# Mutating a nanobody against an Alicyclobacillus cupin domain protein

The target is a cupin domain protein from Alicyclobacillus.

Target sequence: MSESYFATSVAWDGRADYDPVFTQLEQLQGFTAAEGVKLHPLFTQNMTLSYATLTPGSVVPMHQHPEEQLSIVLQGRLVFEVGHRREEVGPGGVVAIPGNVPHQVTAGPEPCTVVDVFAPPREGFRVLLAQAEAQAEASAEGRD

Starting nanobody, numbered sequentially: EVQLVESGGGLVQAGGSLRLSCVASGINSNLVLMAWYRQPPGNERDWVATINGDRTNYADSVKGRFTVSRDNAKNTLYLQMNSLEPEDTATYYCWDFWNDIWGQGTLVTVSS

Co-folded model of the target and the binder:
């Protein structure tokens, strides 16, 4: 049982578990996760945000994971298959995907962008991002 | 549901070879972005190799000795390990990025 949904008096002590982040989605570093699909994560203590860019017709393969997911379509139209439902979703559309429910996303004929938010965090994104950053640094050094 | 089961581990002498298999099962197994990790005794899991579509990447410690591959018809991921060294001793796990699941692991012991 909870005491109160809203506090009657709250003061901030000047501490935070991480430095606040101000950025642009397009400036996030990313990695390719499937043909035509790039994911650009931002990590917080209890969530992972991923800015996804999809080339026309590309597919996020059917998958499921324990993390609950919100997907927010920013550009283009995509078909979301979630459990037994299949719907086309355009800009401003939101899809809530419960944990462990299978889902697949197919981009339409135009480039698409989607913001996904996961809770709890998807730690595998950190590993793949680090590998992509290391590969980019190695290529830049070799070009010198 | 998706499951990953590793096999092929065992005891091998330094300089030897082993091939590990990771069989994926379940309606949503896709093998699109997969990785091998290993956990040496008493240590944390370390990344070994990644396969993403047709692209592969390896940790520096295994480059040239290990090869990751995939057989989609058998829904199986492989890790071919050559020129094994005692430092390769670990439990090896496969990991599915999209489905965010791990296998149970297979033990590889490399003796001097």
């Amino acid at each position: 049982m909870s005491e109160s949904y809203f506090a009657t008096s709250v003061a901030w002590d000047g501490r935070a578990d991480y430095d606040p982040v101000f950025t642009q989605l397009e400036q996030l570093q990313g990695f390719t996760a499937a043909e035509g699909v790039k994911l650009h994560p931002l990590f917080t203590q209890n969530m992972t945000l991923s800015y996804a860019t999809l080339t026309p017709g590309s597919v996020v393969p059917m998958h499921q994971h324990p993390e609950e997911q919100l997907s927010i379509v920013l550009q283009g139209r995509l078909v979301f298959e979630v459990g037994h439902r299949r719907e086309e979703v355009g800009p401003g559309g939101v899809v809530a995907i419960p944990g462990n429910v299978p889902h697949q996303v197919t981009a339409g004929p135009e480039p698409c962008t989607v913001v996904d938010v996961f809770a709890p965090p998807r730690e595998g994104f950190r590993v793949l991002l680090a590998q992509a950053e290391a590969q980019a640094e190695a290529s830049a050094e070799g070009r010198d | 549901e998706v499951q990953l089961v590793e096999s092929g581990g065992g005891l091998v002498q330094a300089g030897g070879s082993l091939r590990l298999s990771c069989v994926a099962s379940g309606i949503n197994s896709n093998l699109v972005l997969m990785a091998w990790y290993r956990q040496p005794p008493g240590n944390e899991r370390d990344w070994v190799a990644t396969i993403n579509g047709d692209r592969t990447n390896y940790a520096d410690s295994v480059k040239g000795r290990f090869t990751v591959s995939r057989d989609n018809a058998k829904n199986t991921l492989y890790l071919q390990m050559n020129s094994l060294e005692p430092e390769d001793t670990a439990t090896y796990y496969c990991w599915d990025f999209w489905n965010d699941i791990w296998g149970q692991g297979t033990l590889v012991t490399v003796s001097s």

All structures and effects on binding here are a prediction model's best guesses, not measurements.

## Step 1: N52→S, F97→D, N99→F

Binder N52 in CDR2 hydrogen-bonds to the backbone of target T32. In CDR3, F97 sits among target F31, L39, G124, F125 and L128, while N99 touches target H63 and bonds to the Q64 backbone.

The modelled interaction gets far weaker, and no reliable pose emerges. Putting a charge into F97's hydrophobic pocket is the likeliest cause, though the three mutations are not separated.

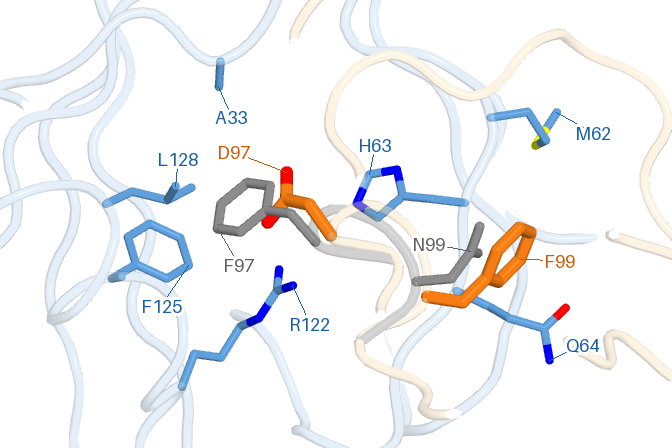
F97→D and N99→F laid onto the earlier pose, with old side chains gray, new ones orange and target residues, including H63, F125 and L128, blue. Only one of the repeated predictions is pictured each time, with dashes for its possible hydrogen bonds; the discussion ignores those that don't recur across predictions.

## Step 2: N52→V

This mutation replaces only the binder amide that bonds to target T32. It is predicted to stabilize the complex, and the variant becomes the template, the design on which further mutations are made.

Valine packs against target T32 and A33, suggesting that nonpolar contact with this strand is worth more than the hydrogen bond.

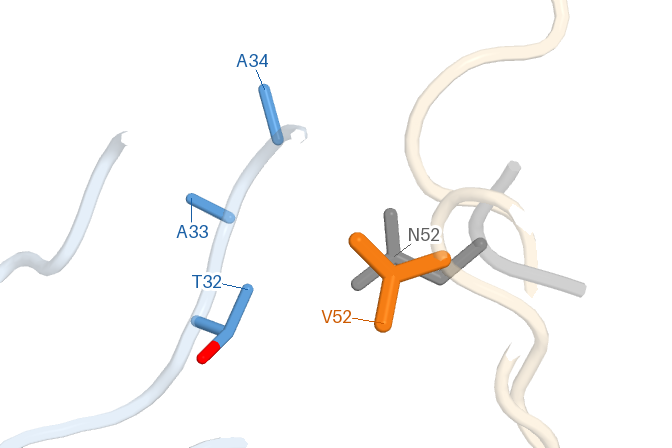
N52→V beside target T32, A33 and A34.

## Step 3: N28→T, G53→A, R55→E

In the template, CDR1's N28 touches target M62. In CDR2, G53 has no steady partner and R55 hydrogen-bonds to target T32.

The variant is superior by the score, so all three mutations are kept. T28 contacts target M62, H63, Q64 and P102 and hydrogen-bonds to Q64. A53 reaches target E35, while E55 makes no lasting contact. The added packing may outweigh the lost bond to T32.

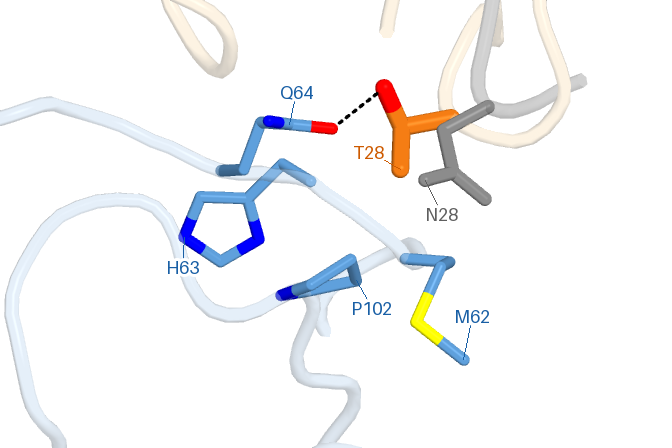
N28→T with target M62, H63, Q64 and P102.

## Step 4: N30→G, V52→H, A53→G

Binder N30 in CDR1 rests on target P61 and hydrogen-bonds to the M62 backbone. V52 covers target T32 and A33, and A53 meets target E35.

These mutations are predicted to destabilize the complex greatly. H52 keeps valine's contacts and adds a bond to the target A33 backbone, but both glycines lose their partners, and binder T28 loses much of its hold. Removing those two side chains probably costs more than histidine can repay.

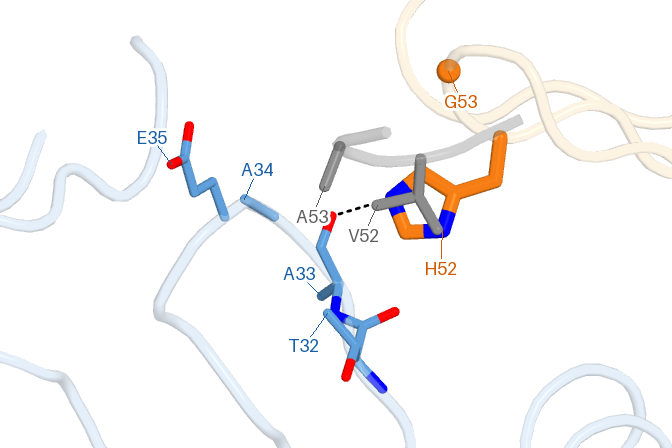
V52→H and A53→G along target T32 to E35.

## Step 5: T28→E, N30→M, N99→D

Binder T28, N30 and N99 each pack against the target's P61–Q64 loop and hydrogen-bond to it.

Here the modelled interaction gets weaker. D99 preserves asparagine's contacts, whereas E28 and M30 find no steady partners. The longer CDR1 side chains seem the likelier problem.

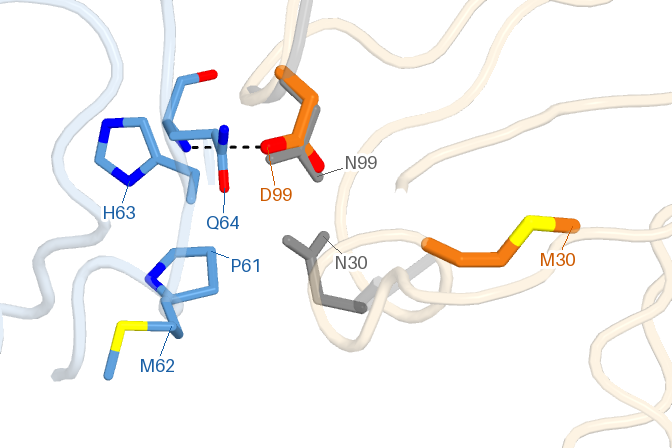
N99→D and N30→M near target P61 to Q64.

## Step 6: T28→V, L33→F, N99→Q

Binder T28 and N99 both bond to target Q64, and CDR1's L33 lies against target A33 and L128.

The result is about level by the score, and the template stays. V28, lacking threonine's hydroxyl, loses contact, while Q99 behaves like asparagine. F33 additionally reaches target F31. Framework Y37 meets target V127 and takes over from binder T50 in bonding to target Q131. Gains and losses may cancel.

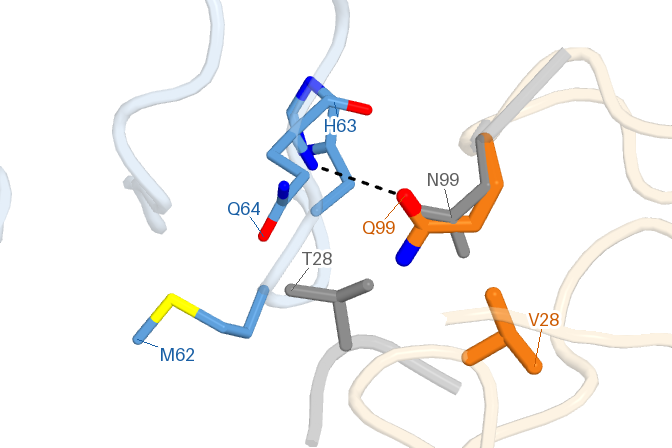
T28→V and N99→Q near target M62, H63 and Q64, with the old binder laid onto the new pose.

## Step 7: T28→P, T50→S, D100→M

Binder T28 holds the target loop around Q64, CDR2's T50 bonds to target Q131, and CDR3's D100 sits near the like charge of target E67.

This variant is far inferior by the score. M100 packs against target R122 and G124, but P28 disengages, S50 only grazes target Q131, and binder F97 loses target G124. Any relief of charge repulsion is apparently outweighed.

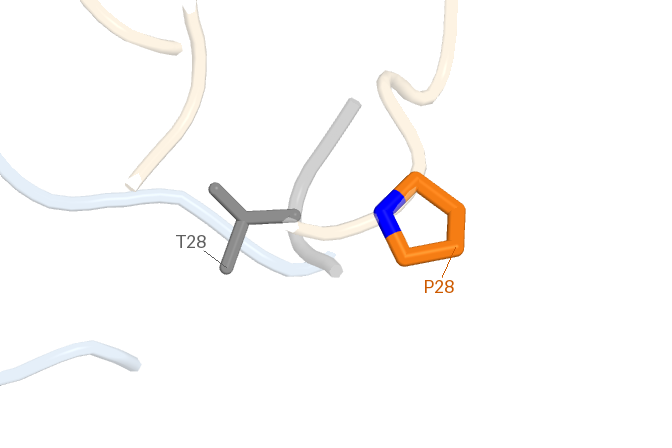
T28→P, with the old binder laid onto the new pose and no target residue close enough to draw.

## Step 8: N30→V, W95→P, F97→Y

Binder N30 bonds to the target M62 backbone. CDR3's W95 lies on target G124 and L128, which also line F97's pocket.

The combination is predicted to destabilize the complex. V30 and P95 make no steady contact, and Y97 loses target F31, L39 and F125. Tyrosine's hydroxyl may suit the nonpolar pocket poorly, and proline could also distort CDR3.

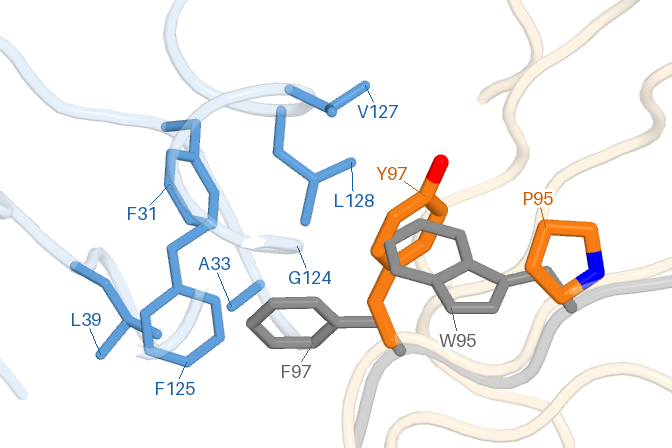
F97→Y and W95→P with target F31, L39, G124, F125 and L128.

## Step 9: W98→S

Binder W98 in CDR3 contacts target A33, L39, V60, P61 and H63. It hydrogen-bonds to the A33 backbone, and its own backbone bonds to target R122.

With this single mutation, the modelled interaction gets much weaker, and the nanobody can no longer be placed with confidence. The indole appears to be a central anchor, filling a space that serine cannot.

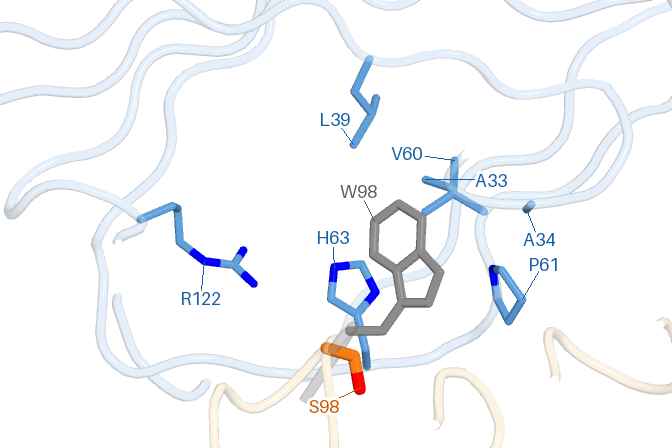
W98→S among target A33, L39, V60, P61 and H63.

## Step 10: V32→L, L33→A, F97→Y

Binder V32 in CDR1 touches target A34 and P61, L33 touches target A33 and L128, and F97 fills the neighbouring pocket.

A large destabilization of the complex is predicted. L32 retains only target P61, and the new alanine hardly reaches the target. Y97 again loses target F31, L39 and F125, while binder T28 loses its hydrogen bond. Thinner hydrophobic packing at adjacent sites is a plausible cause.

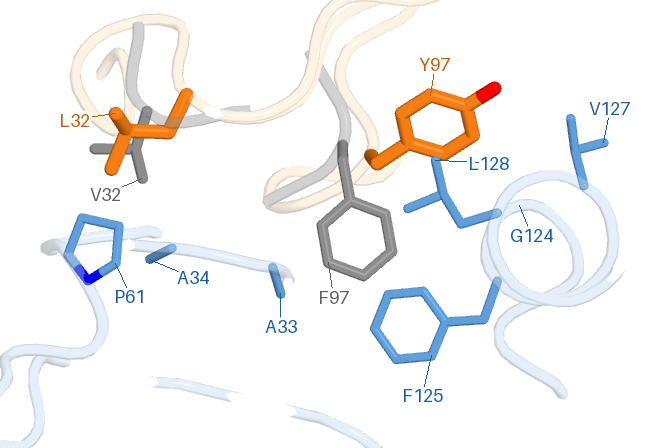
F97→Y and V32→L with target A34, P61, F125, V127 and L128.

## Step 11: S29→A, L33→M, D54→S

Binder S29 in CDR1 and D54 in CDR2 have no steady partners, while L33 bridges target A33 and L128.

The modelled interaction gets stronger, making this the new template. M33 adds target F31, S54 brushes target E35, and A29 stays out of contact. In the framework, W47 gains target Q135, and Y37 gains target V127 and replaces binder T50 in bonding to target Q131. Flexible methionine may fill its space better, and removing an acid near target E35 could also help.

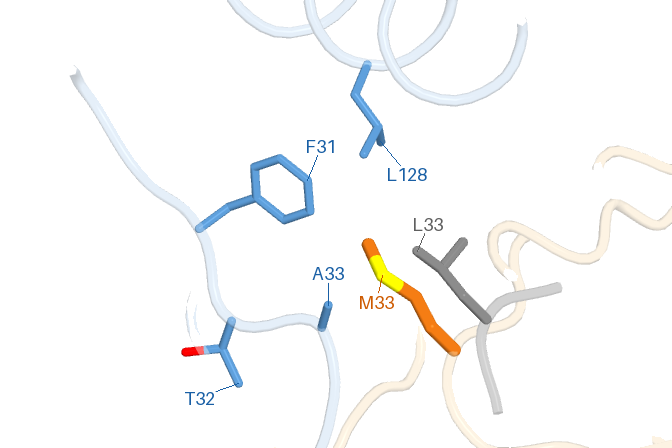
L33→M with target F31, T32, A33 and L128.

## Step 12: N30→D, T50→N, D100→G

Binder N30 holds target P61 and M62, while T50 now only skims target Q131. D100, though still near target E67, forms a salt bridge with target R122 and bonds to the G124 backbone.

By the score, the variant is inferior. D30 and G100 keep only glancing contacts, N50 has no steady one, and binder T28 loses its bond to target Q64. The lost polar interactions probably account for the decline.

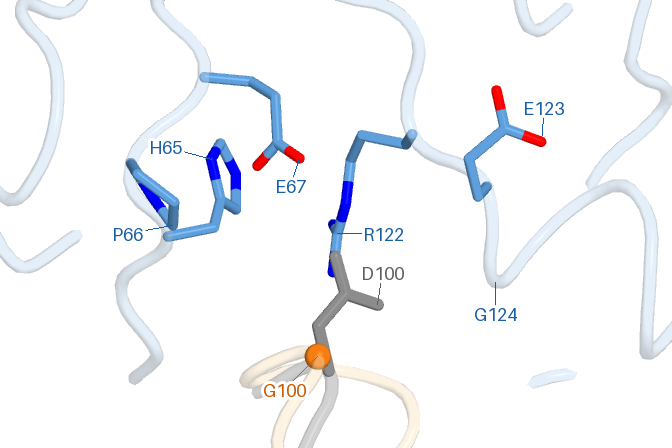
D100→G near target E67, R122 and G124.

## Step 13: I27→L, A53→V, F97→W

Binder I27 in CDR1 grazes target Q64, A53 rests on target E35, and F97 spans the pocket between the target's strands and helix.

These mutations weaken the modelled interaction. L27 finds target P102, and V53 shifts to target A34. W97 lies along the helix and bonds to the target G124 backbone, but gives up F31, A33 and L39. Tryptophan may be too large to sit as phenylalanine does.

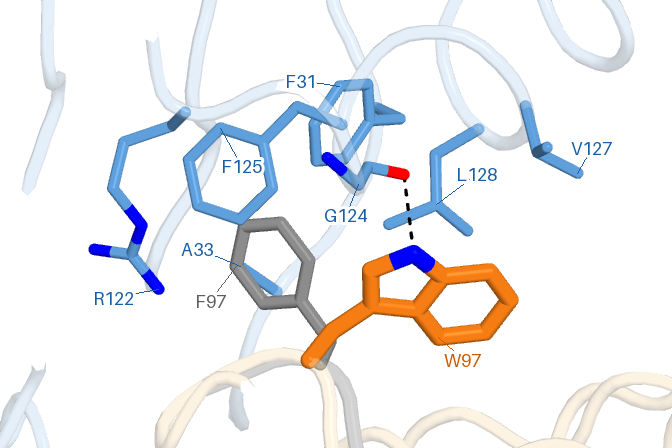
F97→W with target F31, A33, G124, F125, V127 and L128.

## Step 14: M33→S, F97→Y, D100→E

Binder M33 and F97 share target F31, A33 and L128, and D100 bonds to target R122 and G124.

The changes are predicted to destabilize the complex. S33 trades packing for a bond to the target A33 backbone, and Y97 packs only against target V127 and L128. E100 keeps the salt bridge but loses the G124 bond. Poorer hydrophobic filling again looks responsible, though no mutation is isolated.

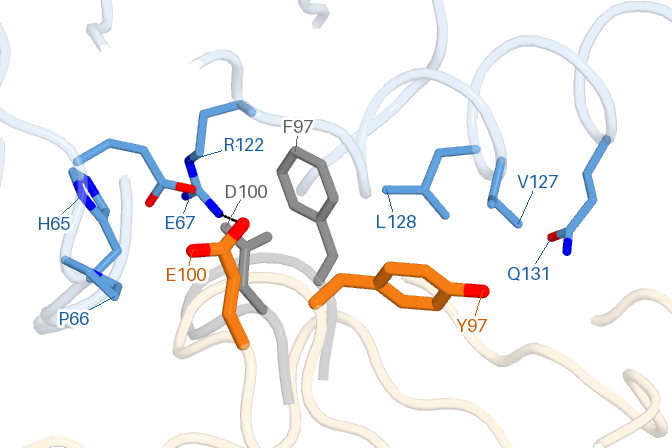
F97→Y and D100→E near target E67, R122, V127 and L128.

## Step 15: N30→D

Binder N30 lies against target P61 and bonds to the M62 backbone.

The modelled interaction gets far weaker. D30 scarcely reaches target P61, and binder T28 loses target Q64 and P102. Asparagine probably donates a hydrogen bond that aspartate cannot, helping to position CDR1. The contacts do not explain why the loss is larger than in step 12, which includes this mutation.

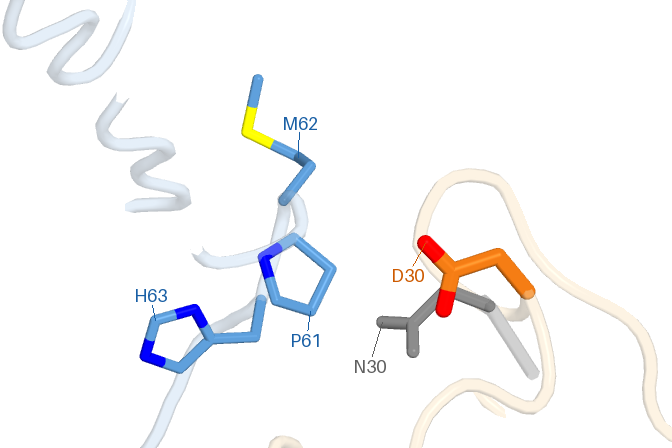
N30→D beside target P61, M62 and H63.

## The best design and what this target wants

The template from step 11 is the best design, far superior to the start by the score and with a confidently predicted interface. It carries N28→T, S29→A, L33→M, N52→V, G53→A, D54→S and R55→E.

Final sequence: EVQLVESGGGLVQAGGSLRLSCVASGITANLVMMAWYRQPPGNERDWVATIVASETNYADSVKGRFTVSRDNAKNTLYLQMNSLEPEDTATYYCWDFWNDIWGQGTLVTVSS

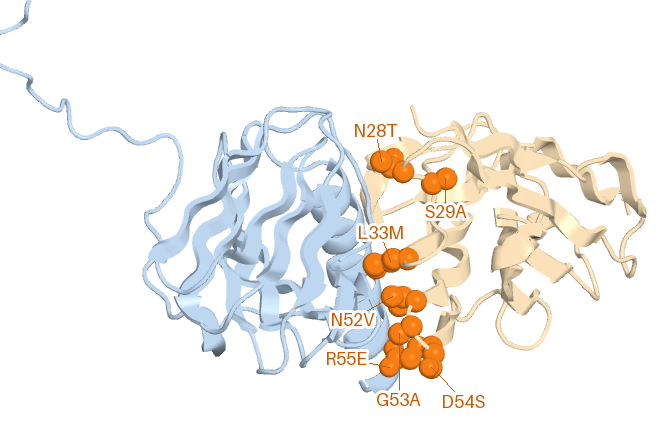
The final complex, with the target pale blue, the binder pale orange and mutated side chains as orange spheres.

The predictions favor an aromatic CDR3 core, with binder W98 against target L39, V60 and P61, F97 reaching target F31, L39 and F125, and W95 on the helix. Around it they favor a sizeable nonpolar residue such as methionine at binder position 33 and valine at 52, the only gain shown in isolation. Binder A53, Y37 and W47 extend the contact surface.

At the polar edge, the predictions favor binder N30 for the target M62 backbone. Binder T28 bonds to target Q64 and D100 pairs with target R122, though the evidence for both comes from combined mutations. Position 99 keeps its contacts as asparagine, aspartate or glutamine.

The clearest mutations to avoid are W98→S and N30→D. Every variant that replaces F97 or shrinks binder position 33 to alanine or serine is also inferior by the score, although always alongside other mutations.